Shaping a minibinder against a bacterial thioredoxin

The target was a thioredoxin from Cytophagales, one of a family of small proteins that reduce disulfide bonds. The site lay mainly along one helix, with nearby loops at its edge.

Target sequence: MIELAEDNLNEIIASNDKVMVQYGATWCGNCRVTKPKFKRMAGENEGIVFVYVDAEKLPNSRKLAEVNNLPTFAGFKNGSLVSQAAGNKTETITGILDEVTNN

Starting binder, 76 residues: SDEDYDEDFDELIEAVIDFFEDNGLEDLLEILYNILAANVNDMEEFYRKVYEVVSEKVDDEIKEEFEELYDKFFGN

Backbone model:
Amino acid sequence: MIELAEDNLNEIIASNDKVMVQYGATWCGNCRVTKPKFKRMAGENEGIVFVYVDAEKLPNSRKLAEVNNLPTFAGFKNGSLVSQAAGNKTETITGILDEVTNN
Amino acid sequence: SDEDYDEDFDELIEAVIDFFEDNGLEDLLEILYNILAANVNDMEEFYRKVYEVVSEKVDDEIKEEFEELYDKFFGN
């Protein structure tokens, strides 16, 4: 899992066929629950790039999805946003992952 | 200071997950996540609830390893 330090999510999406993103913030309690789940899922899916984005610190990376609540998960396939959802359940994350892996 | 707390909590969560993986407790990770969800803003209560689970599942040597996390995060 990449914890994004530079505001360059667009470059990661352009360079990788399948990208999963968690948008979060340090003060976000639900993000505290989902972040370790997301990181563990990254280890189970090595063909897919998993990126954690601080949505308050990285405004250009935030704009690539519609981030109205935290956490928000976004799936990118071949340079395009294909699915997103806000929520704190594992099914929220796996639902996006399924869309990224679907033909 | 609030960022320091949030960073310390995230570090504790990682240390606890690593402890579970290193000691063959992966089957209890869902219990760990449920305790975390109930205590998202109370780092010490999170530790204490996880300690109750660990105390029931591991021998004294492994339990003492978990107790060292308390001193690291709460011992000043």
């Amino acid at each position: 899992m990449i914890e994004l330090a530079e505001d360059n999510l667009n470059e990661i999406i352009a360079s990788n066929d399948k990208v999963m993103v968690q948008y979060g913030a340090t003060w976000c309690g639900n993000c505290r629950v989902t972040k370790p789940k997301f990181k563990r899922m990254a280890g189970e899916n090595e063909g897919i790039v998993f990126v954690y984005v601080d949505a308050e610190k990285l405004p250009n990376s935030r704009k690539l999805a519609e981030v109205n609540n935290l956490p928000t998960f976004a799936g990118f396939k071949n340079g395009s946003l294909v699915s997103q959802a806000a929520g704190n359940k594992t099914e929220t994350i796996t639902g996006i992952l399924d869309e990224v892996t679907n033909n | 200071s609030d960022e320091d707390y949030d960073e310390d909590f995230d570090e504790l969560i990682e240390a606890v997950i690593d402890f579970f993986e290193d000691n063959g407790l992966e089957d209890l990770l869902e219990i760990l996540y449920n305790i975390l969800a109930a205590n998202v803003n109370d780092m010490e209560e999170f530790y204490r609830k996880v300690y109750e689970v660990v105390s029931e599942k591991v021998d004294d040597e492994i339990k003492e390893e978990f107790e060292e996390l308390y001193d690291k995060f709460f011992g000043n």

Along that helix, the target offered nonpolar surface at V33 and P36, among the positive charges of R32, K37, K39 and R40. The binder faced it with its first two helices. All structures and binding outcomes here were computed, and none was measured. Each candidate added binder mutations to the best design so far, which we'll call the reference.

Carrying F9D/D10Q, the first candidate was predicted to bind more weakly than the starting design. In the binder's first helix, F9 had packed against target R32 while D10 formed a salt bridge to it. The mutations removed both ring and bridge, and no reliable pose emerged.

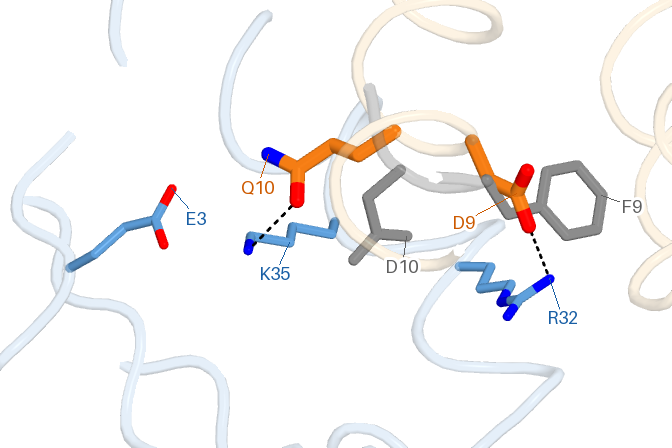
Binder mutations F9D/D10Q near target E3, R32 and K35, with old side chains gray, new ones orange and target residues blue. Here and below, any dashes link polar atoms that lie close in one sampled model; the description keeps to bonds found in a majority of the models.

With D6A/I17V included, the binder was expected to outbind the reference. Alanine kept the contact with target T26 but gave up a salt bridge to R32, and the smaller valine only grazed target P36. These contacts didn't explain the gain. This candidate became the reference.

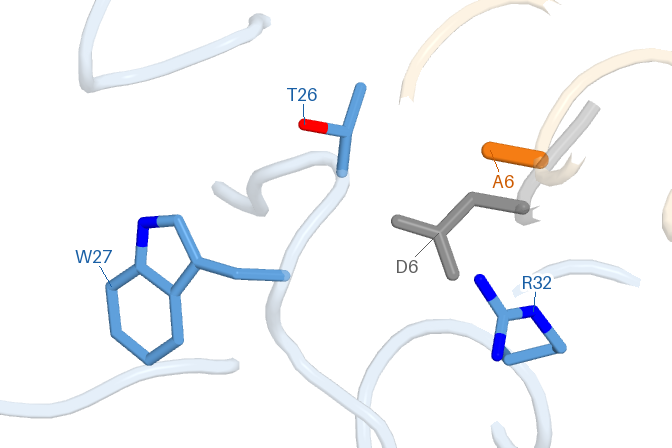
D6A beside target T26, W27 and R32.

Relative to that reference, D10E/E21H/Y33W/V40T made a poorer predicted binder. Binder D10 now paired with target K35, and glutamate kept that bridge but approached the like charge of target E3. H21 lost the bridge to target R40, while W33 and T40 preserved their predecessors' contacts. The cost may therefore have been electrostatic.

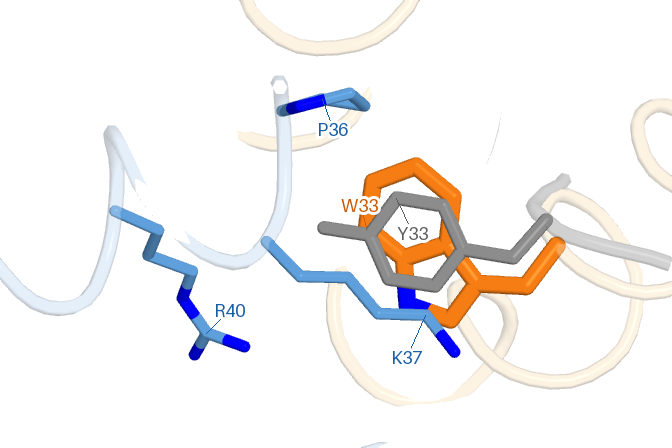
Y33W beside target P36, K37 and R40.

F9Q/A37Y was predicted to impair binding severely, and the model gave no trustworthy pose. Glutamine removed the ring against target R32. In the second helix, tyrosine put a large ring where alanine had just reached target V33. Either could have been responsible.

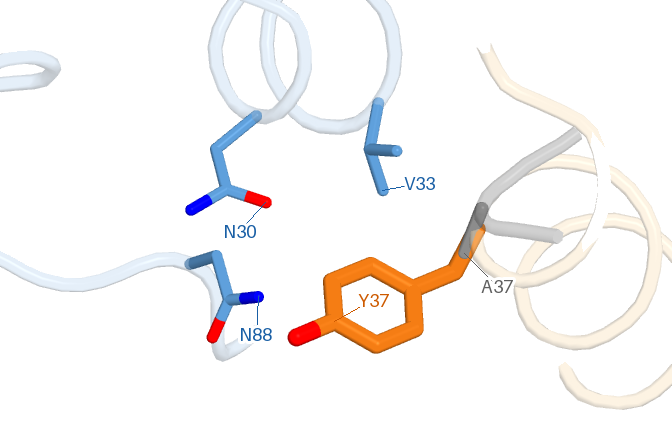
A37Y near target N30, V33 and N88.

When E14T/E21K was assessed, the modelled binder underperformed the reference. Threonine reduced a salt bridge with target K39 to a hydrogen bond, and lysine replaced the bridge to target R40 with a glancing contact. Both took negative charge away from a positive surface, a likely reason for the decline.

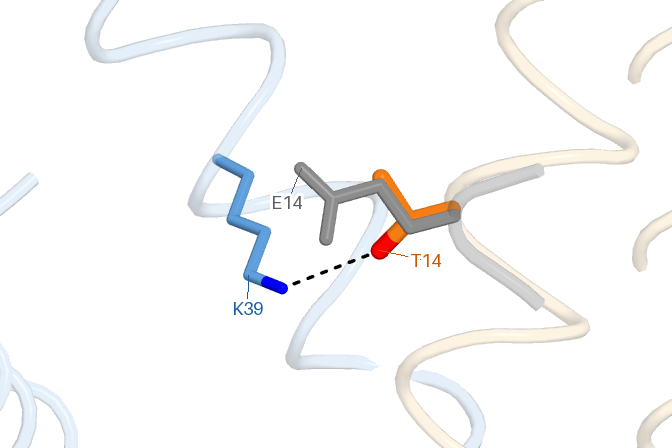
E14T beside target K39.

The pair I13L/V40W stood far below the reference in predicted binding. Binder I13 had rested on target R32 and P36, and V40, in a loop, had nestled against target G29 with a backbone hydrogen bond to R32. Tryptophan may have been too bulky there, but without a dependable pose that remained a guess.

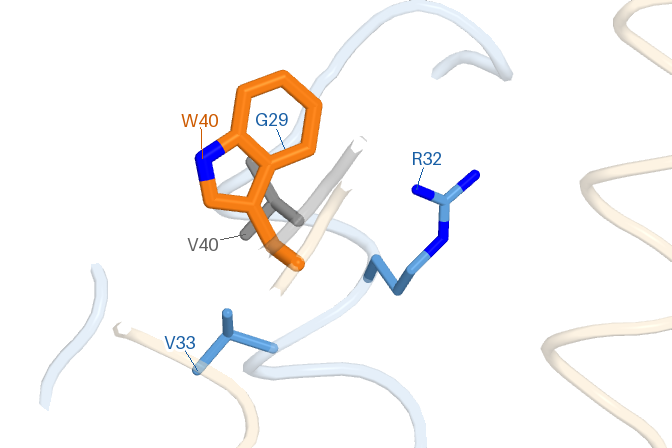
V40W near target G29, R32 and V33.

Carrying E14D/L29S, the binder formed a much weaker predicted interaction and found no convincing placement. Aspartate kept the charge that had paired with target K39 but shortened its reach. Serine removed the second-helix leucine that had leaned on target R40.

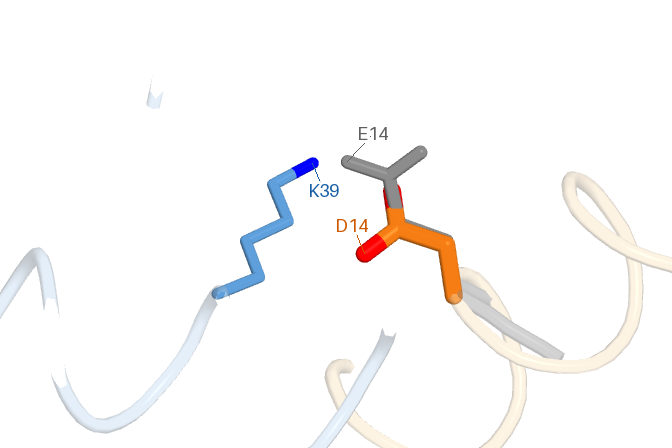
E14D near target K39, with the variant laid onto the earlier pose.

With E3Y/F9E/E21S/L36H included, the binder was expected to trail the reference badly. The mutations removed the acids bridging to target K57 and R40, and put polar groups where F9 and L36 had packed around target R32 and V33. No clear pose survived to tell these effects apart.

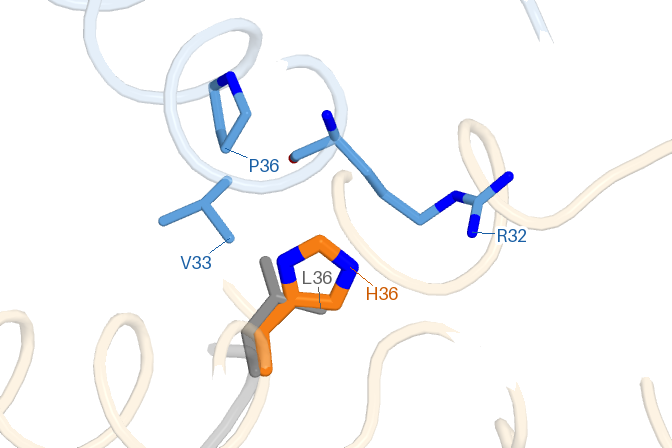
L36H near target R32, V33 and P36, with the variant laid onto the earlier pose.

Relative to the reference, A6R alone made a far poorer predicted binder. Arginine kept the contact with target T26 and added W27, but binder D10 lost its bridge to target K35. In this arrangement, the long positive side chain apparently disturbed more than it contributed.

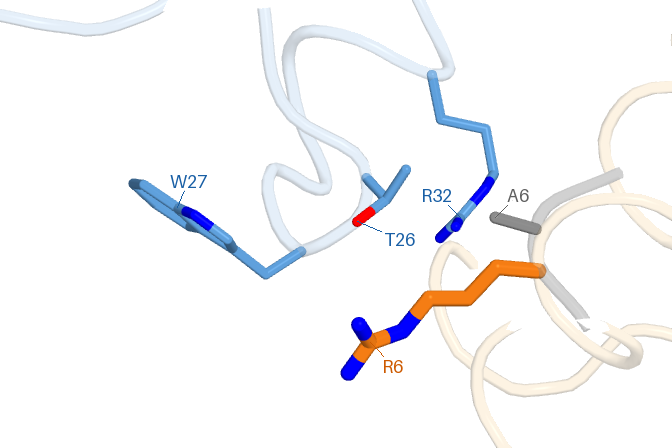
A6R beside target T26, W27 and R32.

A6E/E14Q was expected to weaken binding a great deal. Glutamate only brushed target T26 and R32, without recovering the bridge the original aspartate had made. Glutamine still lay against target K39 but had no charge to pair with it.

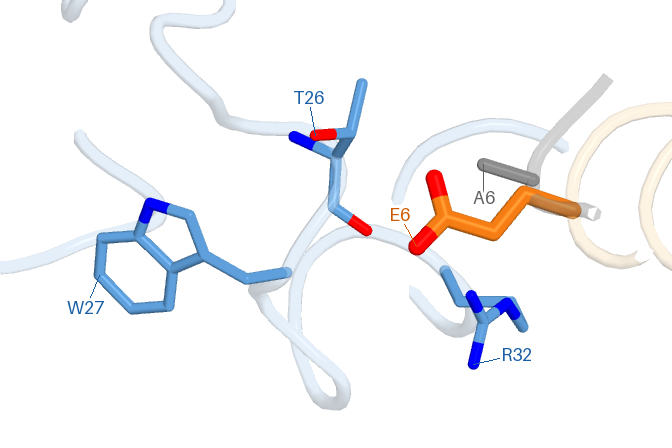
A6E beside target T26, W27 and R32.

On assessment, F9N/V17F/L36A/A37L fell far short of the reference in computed binding. F17 packed on target P36 and L37 reached target V33 and N88, but N9 scarcely met target R32 and A36 no longer touched it. Elsewhere, some contacts formed while binder I13 and Y33 left P36. The new packing evidently didn't make up for the old.

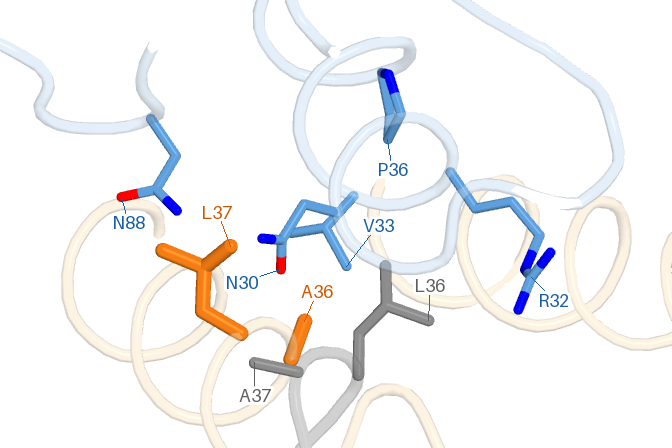
L36A/A37L among target N30, R32, V33, P36 and N88.

The set E14D/V17K/L29Y/V40S ranked well beneath the reference in predicted binding, with no credible pose. It shortened the acid facing target K39, put a positive charge near target P36, enlarged the residue against target R40 and made the one against G29 polar. No single cause could be picked out.

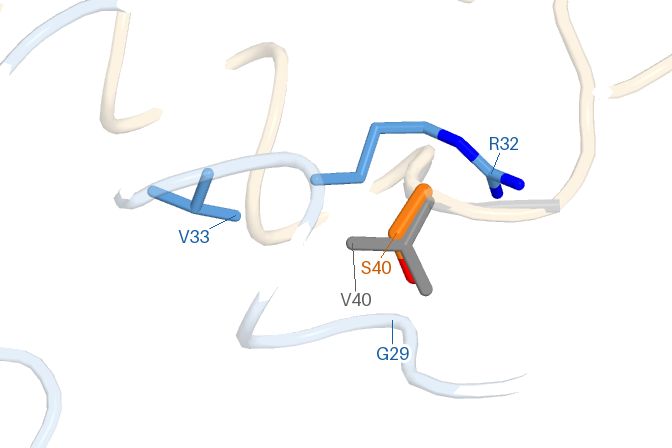
V40S near target G29, R32 and V33, with the variant laid onto the earlier pose.

Carrying F9M/R48E, the binder was predicted to hold the target far more weakly, again without a reliable pose. R48, in the binder's third helix, had made no lasting target contact. That suggested flexible methionine couldn't replace the ring against target R32, though the charge reversal might have acted indirectly.

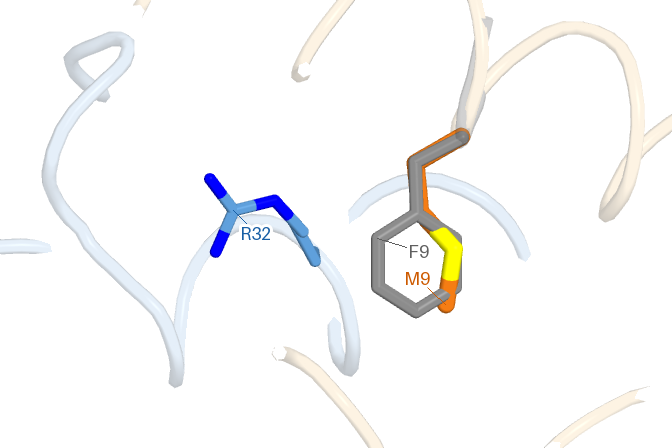
F9M beside target R32.

With only A37G included, the binder was expected to underperform the reference by a wide margin. Both residues made just a faint contact with target V33, so contacts offered no explanation. Glycine tends to destabilize helices, but that was only a possibility here.

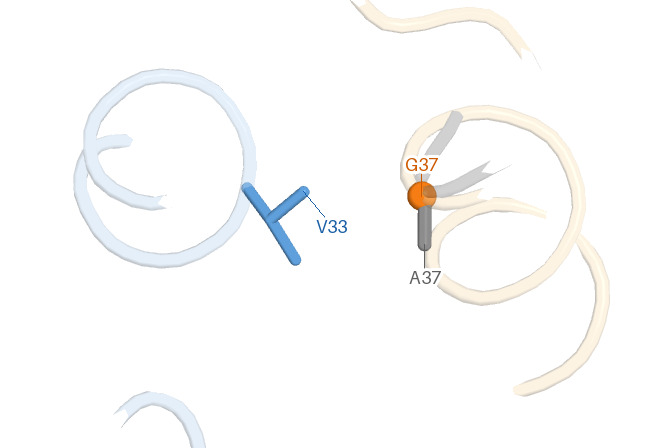
A37G beside target V33.

Relative to the reference, A6R/L36F made a better predicted binder, and the pose shifted. R6 hydrogen-bonded to the backbone of target T26 and packed against R32 despite their like charges. F36 lay on target V33, giving up leucine's contact with R32. Binder I13 moved from target P36 to V33, E14 and V17 settled onto P36, and the bridges to target K35 and K57 disappeared.

Since A6R alone had fared badly, L36F made the difference in this background, perhaps by reseating the binder. Both mutations went into the reference.

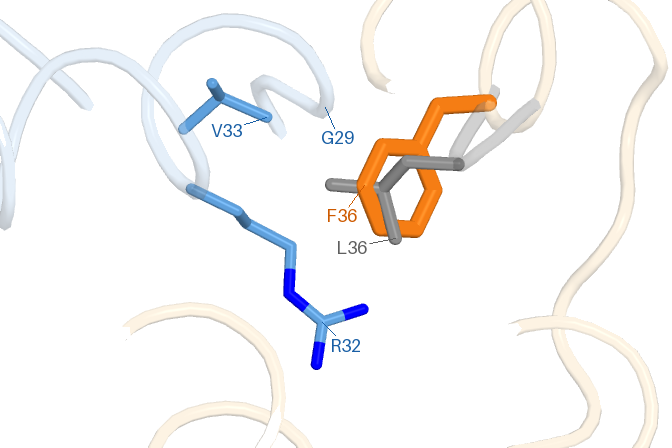
L36F near target G29, R32 and V33, with the old binder laid onto the new pose.

D18Y was predicted to improve binding. This first-helix aspartate had formed a salt bridge with target R40. Tyrosine instead packed against R40 and P36 and hydrogen-bonded to the P36 backbone. That combination seemed to outweigh both the bridge and the packing lost by binder V17 and E21. The mutation was carried forward.

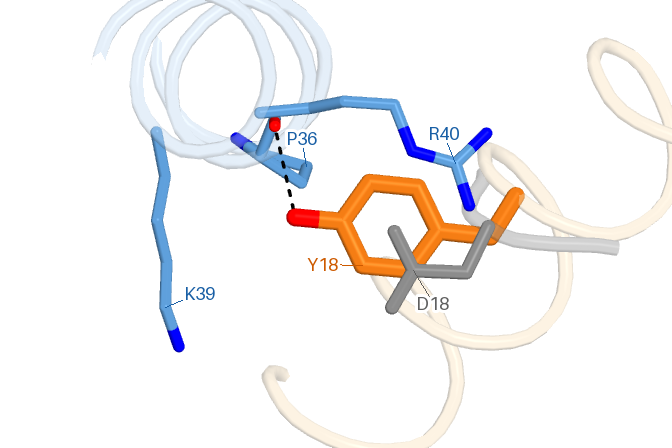
D18Y beside target P36, K39 and R40.

When Y33F/G75A was assessed, the modelled binder performed much like the reference, which stayed in place. Phenylalanine kept the packing on target N30, V33, T34 and N88 but lost the hydrogen bond to the N88 backbone, while binder E21 gained a bridge to target K37. Position 75 stayed clear of the target. The tyrosine hydroxyl appeared dispensable.

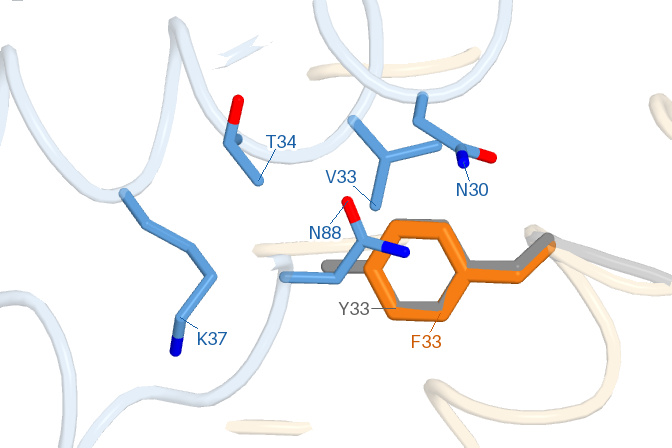
Y33F among target N30, V33, T34, K37 and N88.

The set L29E/Y33F/A37G/S55K surpassed the reference in predicted binding and replaced it. Where leucine had packed against target K37, E29 made a salt bridge, and binder E21 bridged to K37 too. F33 kept most of tyrosine's packing, and neither G37 nor K55 steadily touched the target. L29E was a plausible source of the gain, though it was never tested alone. A37G, so costly earlier, was tolerated in this new context.

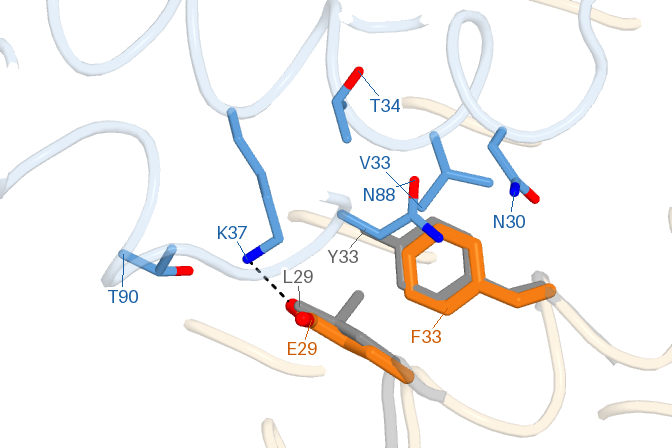
Y33F/L29E near target N30, V33, T34, K37, N88 and T90.

That candidate was the best overall, with a confidently modelled interface and far better predicted binding than the start. It carried D6R/I17V/D18Y/L29E/Y33F/L36F/A37G/S55K.

Final sequence: SDEDYREDFDELIEAVVYFFEDNGLEDLEEILFNIFGANVNDMEEFYRKVYEVVKEKVDDEIKEEFEELYDKFFGN

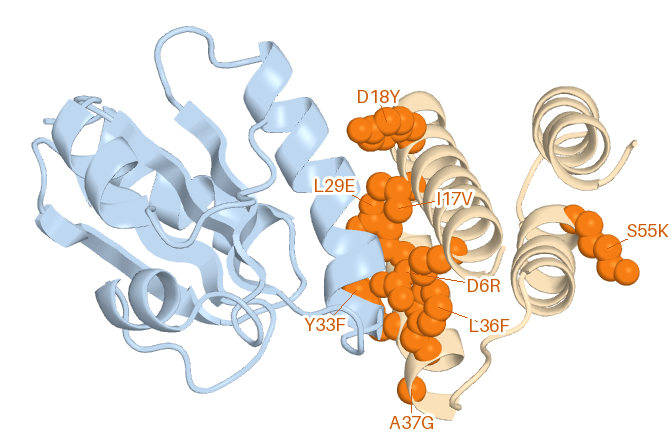
The final complex, with the target pale blue, the binder pale orange and side chains that differ from the start as orange spheres.

So what did this target want? The predictions favored a nonpolar center, with binder I13, V17, L32, F33 and F36 gathered around target V33, and Y18 packing on target P36 and R40. Around it they favored acids: binder D10 for target R32, E14 for K39, E21 and E29 for K37, and E21 and D22 for R40. They also favored keeping binder F9 against target R32.

Every candidate that replaced F9, E14 or E21 fared worse in the predictions, although each carried other mutations too. The models thus argued against losing that ring, neutralizing those acids or shortening E14. They also warned against transplanting R6 or G37 alone, since each succeeded only in company and in the shifted pose. Charge pairing wasn't everything either: at binder position 18, the predictions preferred a packed, hydrogen-bonded ring to a salt bridge.